The target is a GHKL domain-containing protein from Bacteroidota, and the sequence used here may be a single domain of it. The site lies mostly on beta strands, where exposed isoleucines form a hydrophobic patch among polar and charged side chains.

Target sequence: MSLSDLLRYQLYDSARPEVLLTSDIHFLNDCLNLEKIRRDHFDFTISKEGQISGIQVPPFLFITFVENAIKHSLDPDHISYVQVYFHIIGSILIFTCINSKPVKEMRADNPGGLGLINVKRRLELLFGTKHELLINETEDLYTVKLTIKL

The binder is a nanobody, which starts as: QVQLQESGGGLVQAGGSLRLSCAASGQTDSIDYMGWFRQAPGKEREFVALINWKGGSAYYADSVQGRFTISRDNAETTVYLQMNSLKPEDTAVYYCAAFALFPREPGRLKGYWGQGTQVTVSS

Computed backbone of the complex, before any changes:
């Protein structure tokens, strides 16, 4: 267990209040806009469907996936993108994060990495059987879909 | 484009059962999740059940949990809604929905809806 893992566990499990989903989405948008300013040939979208207002979630739930998508979309020679979707259906939240993959892909030395392992552990602690995390990778795309019963 | 066709609605007495089917055709490889919604007269459309297409996990509205079961046919793009212990308040037009992501078209989440099938539960 890394020191980073312990610190994240203490912060989340030490009764951190939930935050509005809309506030988290604004934070993600700011992160992606900063990346768009810093990189040539990078674009992003954040799409929202359903009754988003008033939904509360644990903080920092989605940022790790978005940061991972930004990192793994890097392609100095071709158009790259990150697409984020939030869909509220009744009491179900569906988060989807898709990133393009570089055309000359270097073999990923750390698919998932320590960040993804930590997020998976956190999701299990927070939601148990009320969540499903699916990751799909093709030649062109990397897709994360997180479904949560709120 | 995705086309959805519901079937299996009808009239049933309270406590009875019905099974709805929804067949999808067209660009079905793009479907990410499918579900059932319903709309009673004078009310807004409400969520009933959802199934993640690739993962197979199912989710339900609290009002139908334990009575309704959503399932899918792995060989065909078809979802089913088994409705048991039906109540008069389950009376509604039931709509099948499919949600597709098109990654090469940024910002595109497309919802496709069937025409609906009437379910009437008499007391």
């Amino acid at each position: 267990m890394s020191l980073s893992d312990l610190l994240r566990y203490q912060l989340y499990d030490s009764a951190r209040p939930e935050v509005l989903l809309t506030s988290d989405i604004h934070f993600l948008n700011d992160c992606l806009n900063l990346e768009k300013i810093r990189r040539d040939h990078f674009d992003f979208t954040i799409s929202k469907e359903g009754q988003i207002s008033g939904i509360q979630v644990p903080p920092f739930l989605f940022i790790t996936f978005v940061e991972n998508a930004i990192k793994h979309s890097l392609d100095p020679d071709h158009i790259s993108y990150v697409q984020v979707y939030f869909h509220i259906i009744g009491s179900i939240l569906i988060f989807t994060c898709i990133n393009s993959k570089p055309v000359k892909e270097m073999r990923a030395d750390n698919p998932g990495g320590l960040g993804l392992i930590n997020v998976k552990r956190r999701l299990e602690l927070l939601f148990g059987t009320k969540h499903e995390l699916l990751i799909n990778e093709t030649e062109d795309l990397y897709t994360v879909k997180l479904t949560i019963k709120l | 484009q995705v086309q959805l066709q519901e079937s299996g609605g009808g009239l049933v007495q309270a406590g009875g059962s019905l099974r709805l089917s929804c067949a999808a055709s067209g660009q079905t490889d793009s479907i990410d999740y499918m579900g059932w919604f319903r709309q009673a007269p004078g009310k807004e459309r409400e969520f009933v059940a959802l199934i993640n297409w690739k993962g197979g996990s199912a989710y339900y509205a609290d009002s139908v949990q334990g009575r309704f079961t959503i399932s899918r046919d792995n060989a065909e793009t078809t979802v089913y809604l088994q409705m048991n212990s039906l109540k008069p308040e389950d009376t509604a037009v039931y709509y099948c929905a499919a949600f597709a992501l098109f990654p090469r078209e940024p910002g595109r989440l497309k919802g496709y809806w069937g025409q609906g099938t009437q379910v009437t539960v008499s007391s």

All structures and outcomes here are computed predictions, and none comes from a laboratory measurement. Numbering runs sequentially along each chain, without an antibody scheme. Each variant mutates the parent sequence, meaning the best nanobody so far, and is compared with it.

Q: What does D32Y/G107W do? In CDR1, D32 holds the target's K145 through a salt bridge and a backbone hydrogen bond. In CDR3, G107 grazes target T45, S47 and Y85.

A: Predicted binding is much weaker, and the model cannot place the nanobody reliably. Tyrosine gives up the negative charge and tryptophan may crowd the strands, so either could be responsible.

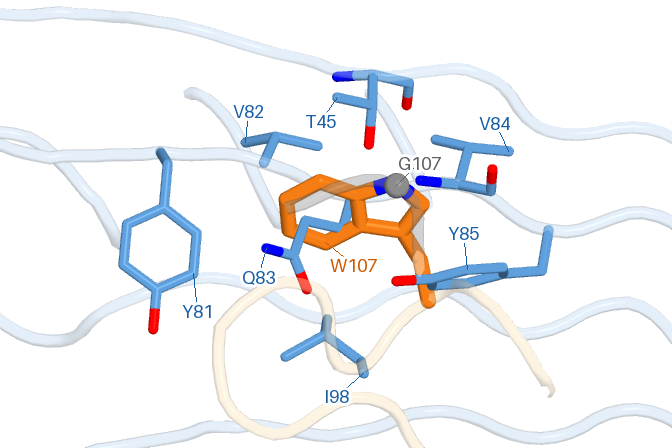
G107W is overlaid on the parent's pose near target T45, Q83 and Y85, with the old residue gray, the new one orange and the target's residues blue. Each close-up shows one of several predicted models, with close polar atoms joined by dashes; only those that persist from model to model count as bonds in the text.

Q: What about S57A/G107Q? S57, in CDR2, hydrogen-bonds to the target's E132, while G107 skims the surface near target Y85.

A: This pair is predicted to diminish binding sharply, leaving no dependable binding mode. Alanine lacks the hydroxyl for that hydrogen bond, and glutamine may need more room than glycine leaves.

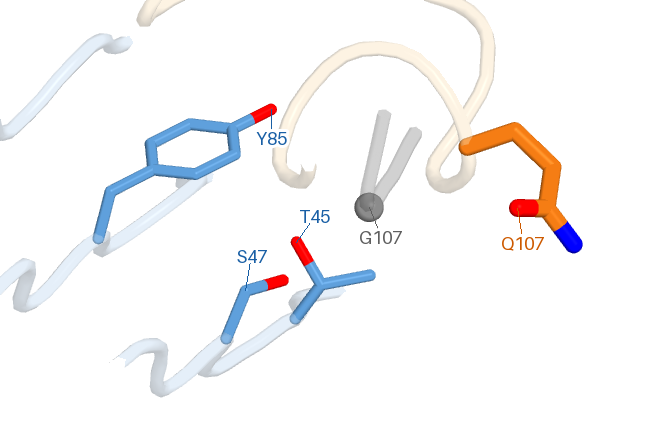
G107Q is overlaid on the parent's pose beside target T45, S47 and Y85.

Q: How does P103H/G107L fare? Both sit in CDR3, where G107 makes only light contact. P103 rests against target I98 and L141 and forms a backbone hydrogen bond to target Q83.

A: The variant is far less likely to bind, by the model, and no convincing complex emerges. Proline restricts a backbone and glycine permits unusual turns, so replacing both may reshape the loop.

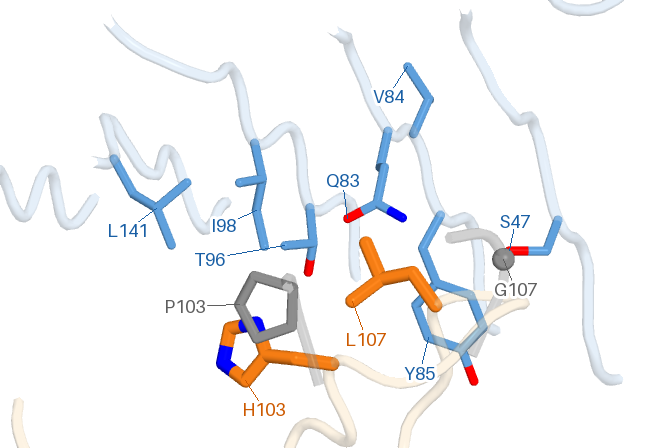
P103H and G107L appear with target Q83, Y85, I98 and L141.

Q: What happens with S57H/F102L? S57 has its hydrogen bond to target E132, while F102, in CDR3, has no consistent partner on the target.

A: Predicted binding is stronger, and both mutations enter the parent sequence. H57 lies against E132 and hydrogen-bonds to the backbone of target T129. The nanobody also shifts: its Y33 switches hydrogen bond partners from target H87 to T147, its L50 meets target I92, and its D32 keeps only the salt bridge to K145. Histidine's longer reach and polar ring plausibly help, although F102L may contribute too.

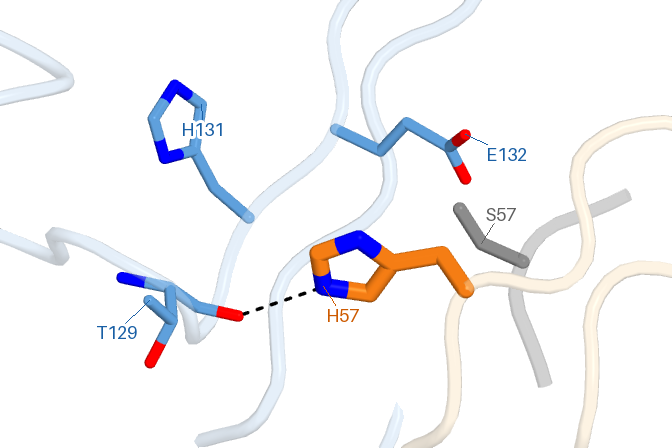
S57H is shown with target T129, H131 and E132.

Q: What is the effect of L50V? This CDR2 leucine sits against the target's I92.

A: Predicted binding is reduced. Valine hardly reaches I92, which suggests that a hydrophobic side chain here also needs enough length to close the gap.

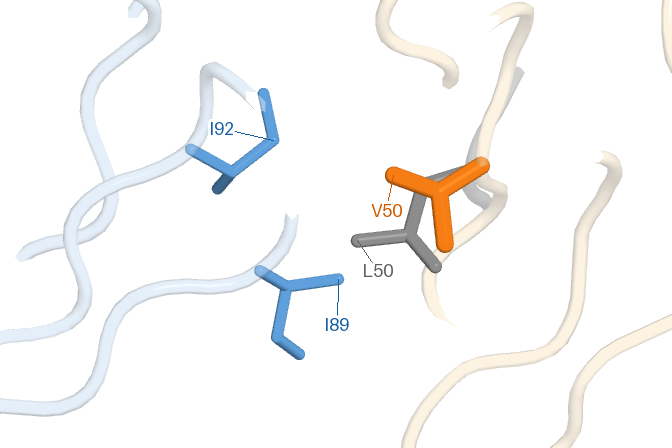
L50V is shown beside target I89 and I92.

Q: What comes of H57Y/L109I? H57 engages target T129 and E132, while L109, in CDR3, brushes target H87, I89 and I94.

A: The mutations are predicted to weaken binding greatly, and the nanobody's placement becomes uncertain. Tyrosine may be too long to reproduce histidine's hydrogen bond, or isoleucine's branch near the backbone may disturb CDR3.

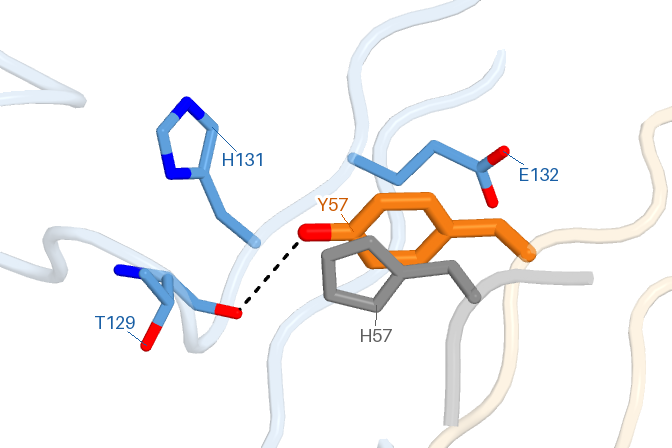
H57Y appears next to target T129, H131 and E132.

Q: And R108A? This CDR3 arginine lies along the target's E49 and forms a salt bridge with it.

A: Predicted binding is far weaker, with no trustworthy pose. Alanine has neither the charge nor the reach to pair with E49, so this single mutation points to R108 as an anchor for the loop.

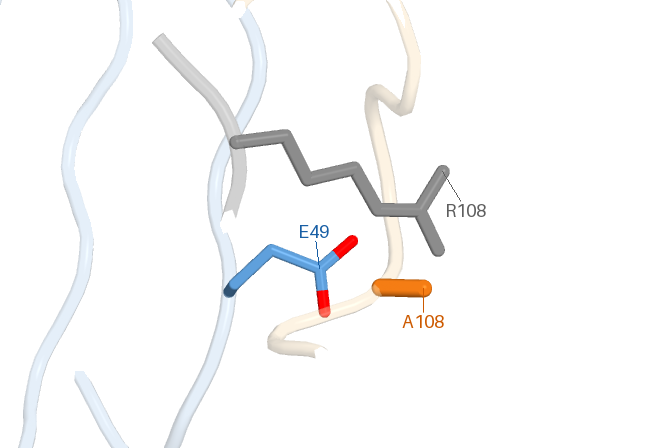
R108A is overlaid on the parent's pose beside target E49.

Q: What does L109N do? The leucine makes only glancing contact with target H87, I89 and I94.

A: It is predicted to diminish binding substantially. N109 just grazes target E49 and H87. Some contacts form elsewhere, but R108 loses its salt bridge and the nanobody's P106 leaves target I98. Leucine may therefore help position its CDR3 neighbors, despite touching little itself.

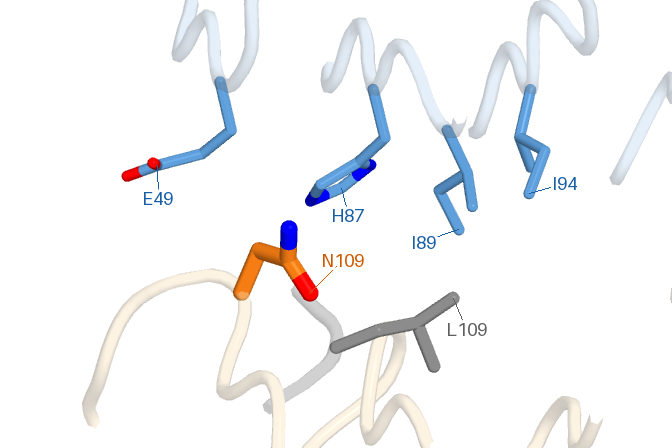
L109N is shown among target E49, H87, I89 and I94.

Q: How about H57S/R108K? H57 bonds to the target's T129 backbone, and R108 pairs with target E49.

A: By the model, this variant is less likely to bind. S57 hydrogen-bonds to target E132 instead, while K108 keeps the salt bridge and also touches target Y85. The lost backbone bond is a plausible cause, though lysine may also be an imperfect substitute for arginine.

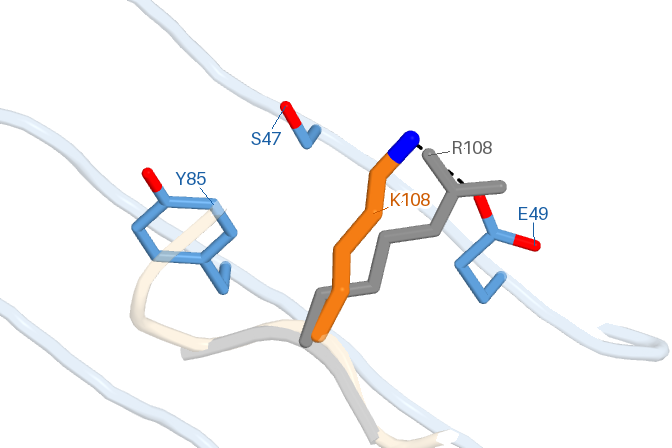
R108K appears with target S47, E49 and Y85.

Q: What follows from D32E/G111D? D32 forms a salt bridge with target K145, and G111, in CDR3, has no lasting contact with the target.

A: Predicted binding is improved, so both mutations carry forward. E32 keeps the salt bridge and D111 has no steady partner in this structure, so the contacts don't explain the gain.

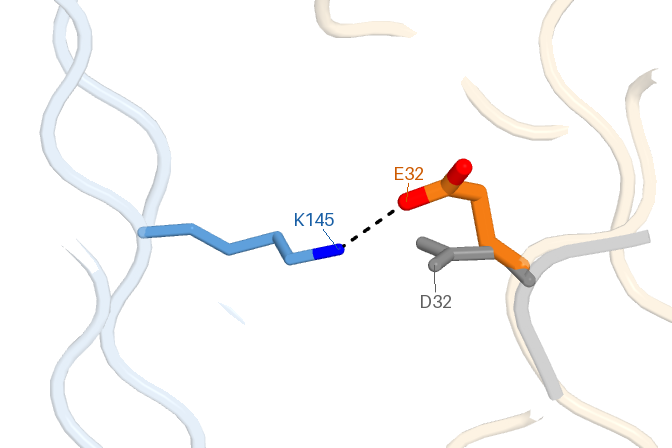
D32E is shown with target K145.

Q: What about G55R, at a CDR2 glycine with no regular target contact?

A: Predicted binding is essentially unchanged, and the parent sequence keeps G55. R55 does form a salt bridge with target E132 and rests against L134 nearby. The cost of ordering a flexible side chain and stripping away its water may cancel the benefit.

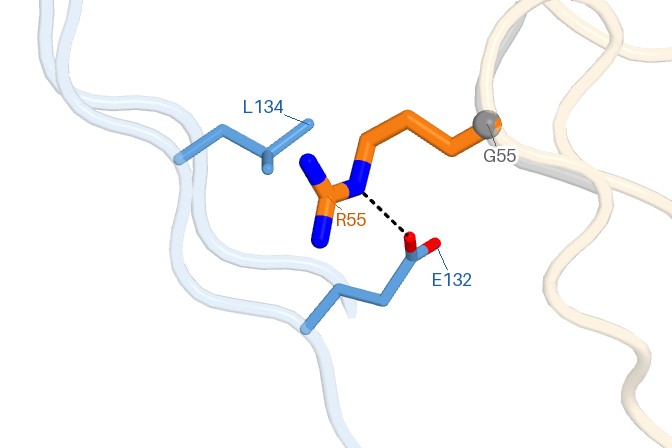
G55R appears beside target E132 and L134.

Q: How does H57Y/G107N turn out? H57 contacts target T129 and E132, while G107 now skims target Y85, T96 and I98.

A: Predicted binding is greatly reduced, and the model settles on no clear arrangement. Both variants containing Y57 behave this way, which casts suspicion on tyrosine, but each also carries a CDR3 mutation.

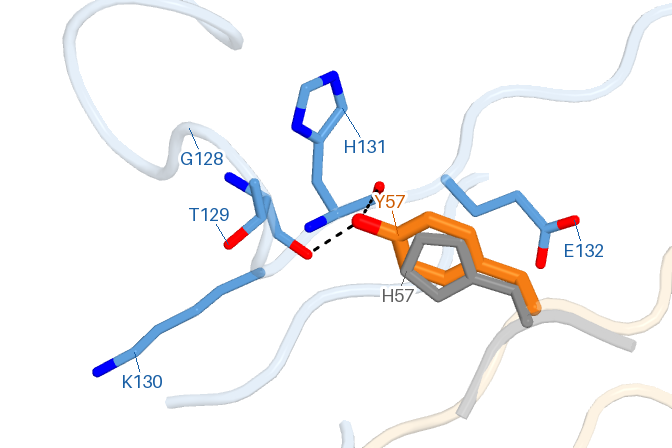
H57Y is shown along target residues G128 to E132.

Q: What happens with Y33Q/L109A? Y33, in CDR1, covers target I94 and T147 and hydrogen-bonds to the latter. L109 now leans on target H87.

A: The pair is predicted to weaken binding markedly. Q33 retains only the I94 contact, and A109 merely brushes target E49. The nanobody shifts, gaining hydrogen bonds through E32 and N52 but losing H57's bond to T129 and P106's contact with I98. The new polar contacts apparently cannot make up for what is lost.

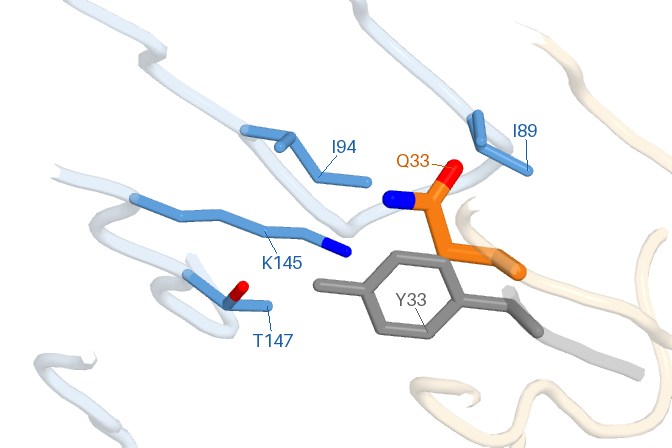
Y33Q appears with target I89, I94, K145 and T147.

Q: And P106A/L109D? In CDR3, P106 sits against target I98 and L109 against target H87.

A: Predicted binding is much weaker. A106 loses steady contact. D109 hydrogen-bonds to H87 but brings a negative charge close to target E49, and R108's salt bridge disappears. Charge repulsion and a looser loop are both plausible causes.

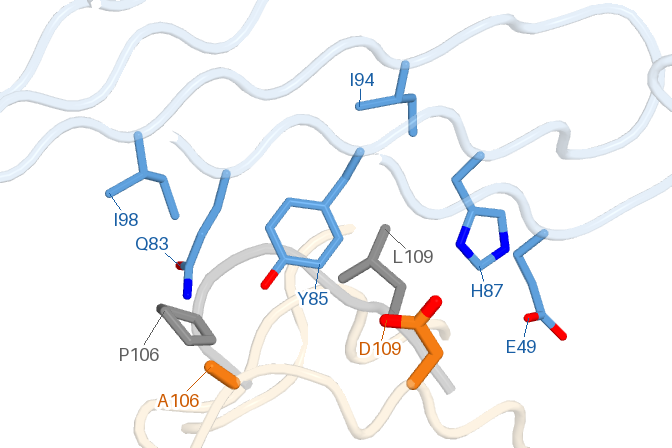
P106A and L109D are shown with target E49, Y85, H87 and I98.

Q: What does F99L do? This CDR3 phenylalanine rests on the target's I89.

A: It is predicted to boost binding and joins the parent sequence. L99 still touches I89. Elsewhere, the nanobody's Y59 reaches target H131, its D62 pairs with target K130 and its L109 meets target I94, while its F47 leaves target G90. The smaller hydrophobic side chain may let the surfaces settle together more closely.

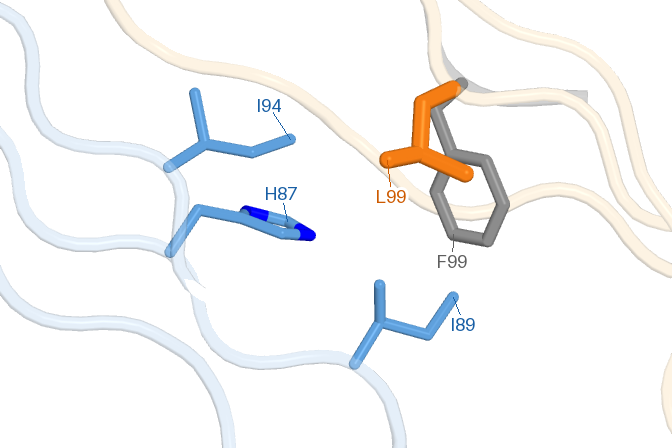
F99L appears beside target H87, I89 and I94.

Q: What comes of L50Y/Y59F? Both CDR2 residues touch target I92, and Y59 also spans target K130, H131, T147 and K149.

A: The model makes this variant far less likely to bind, despite some added contacts elsewhere. Y50 meets target I89 instead of I92, and F59 loses K149. Extra bulk at position 50, the missing hydroxyl at 59, or both may spoil the fit.

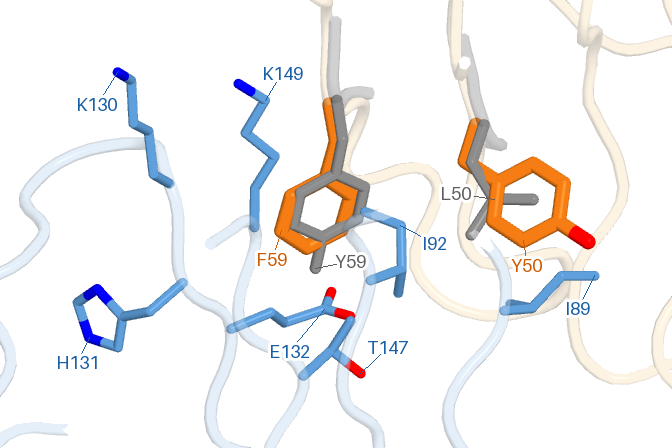
L50Y and Y59F are shown with target I89, I92, K130, H131, T147 and K149.

Q: How does G107A fare? The glycine lies just within reach of target Y85, T96 and I98.

A: Predicted binding is about the same, so G107 stays. The new methyl group fits against Y85 and T96, but the nanobody's L109 loses its backbone hydrogen bond to target H87 and its contact with I94. The gains and losses seem to balance.

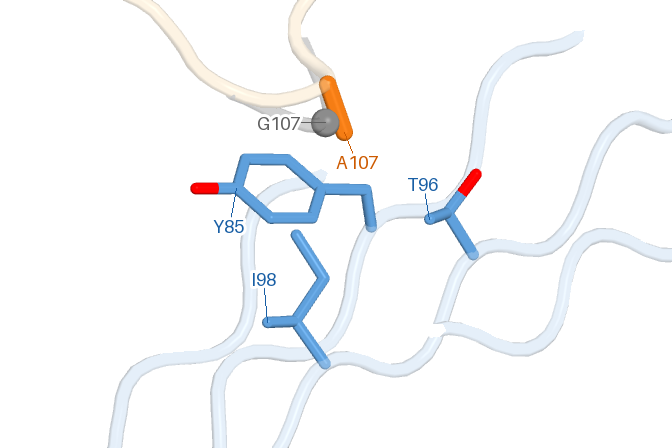
G107A appears with target Y85, T96 and I98.

The best design overall carries D32E/S57H/F99L/F102L/G111D. Its predicted binding is much stronger than the starting nanobody's, and the model is confident in the interface.

Final sequence: QVQLQESGGGLVQAGGSLRLSCAASGQTDSIEYMGWFRQAPGKEREFVALINWKGGHAYYADSVQGRFTISRDNAETTVYLQMNSLKPEDTAVYYCAALALLPREPGRLKDYWGQGTQVTVSS

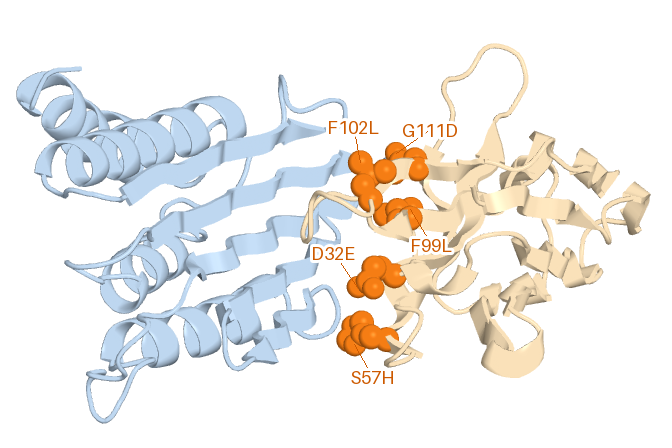
The final complex shows the target in pale blue and the nanobody in pale orange, with side chains that differ from the start as orange spheres.

For this target, the predictions favor a well-fitted hydrophobic center. The nanobody's F37, L99 and W113 cover target I89, its F47, L50 and Y59 surround target I92, its Y33 and L109 meet target I94, and its P106 rests on target I98. Size matters in both directions: leucine is preferred to the shorter valine at 50 and to the larger phenylalanine at 99.

Around that center, they favor complementary charges and hydrogen bonds. Position 108 calls for a long, positive side chain facing target E49, while the acidic E32 and D62 pair with the target's K145 and with its K130 and K149, respectively. The nanobody's H57 bonds to the T129 backbone, its Y33 to T147 and, in the final structure, its D111 to H87, though no variant isolates these bonds.

The predictions argue against removing the charge at 108 or putting a polar residue at 109. Tyrosine at 50 or 57, glutamine at 33 and anything larger than alanine at 107 also look risky, although each is seen only alongside another mutation. Extra contacts alone do not improve predicted binding, so the safer designs keep the isoleucine patch covered and the salt bridge to the target's E49 intact.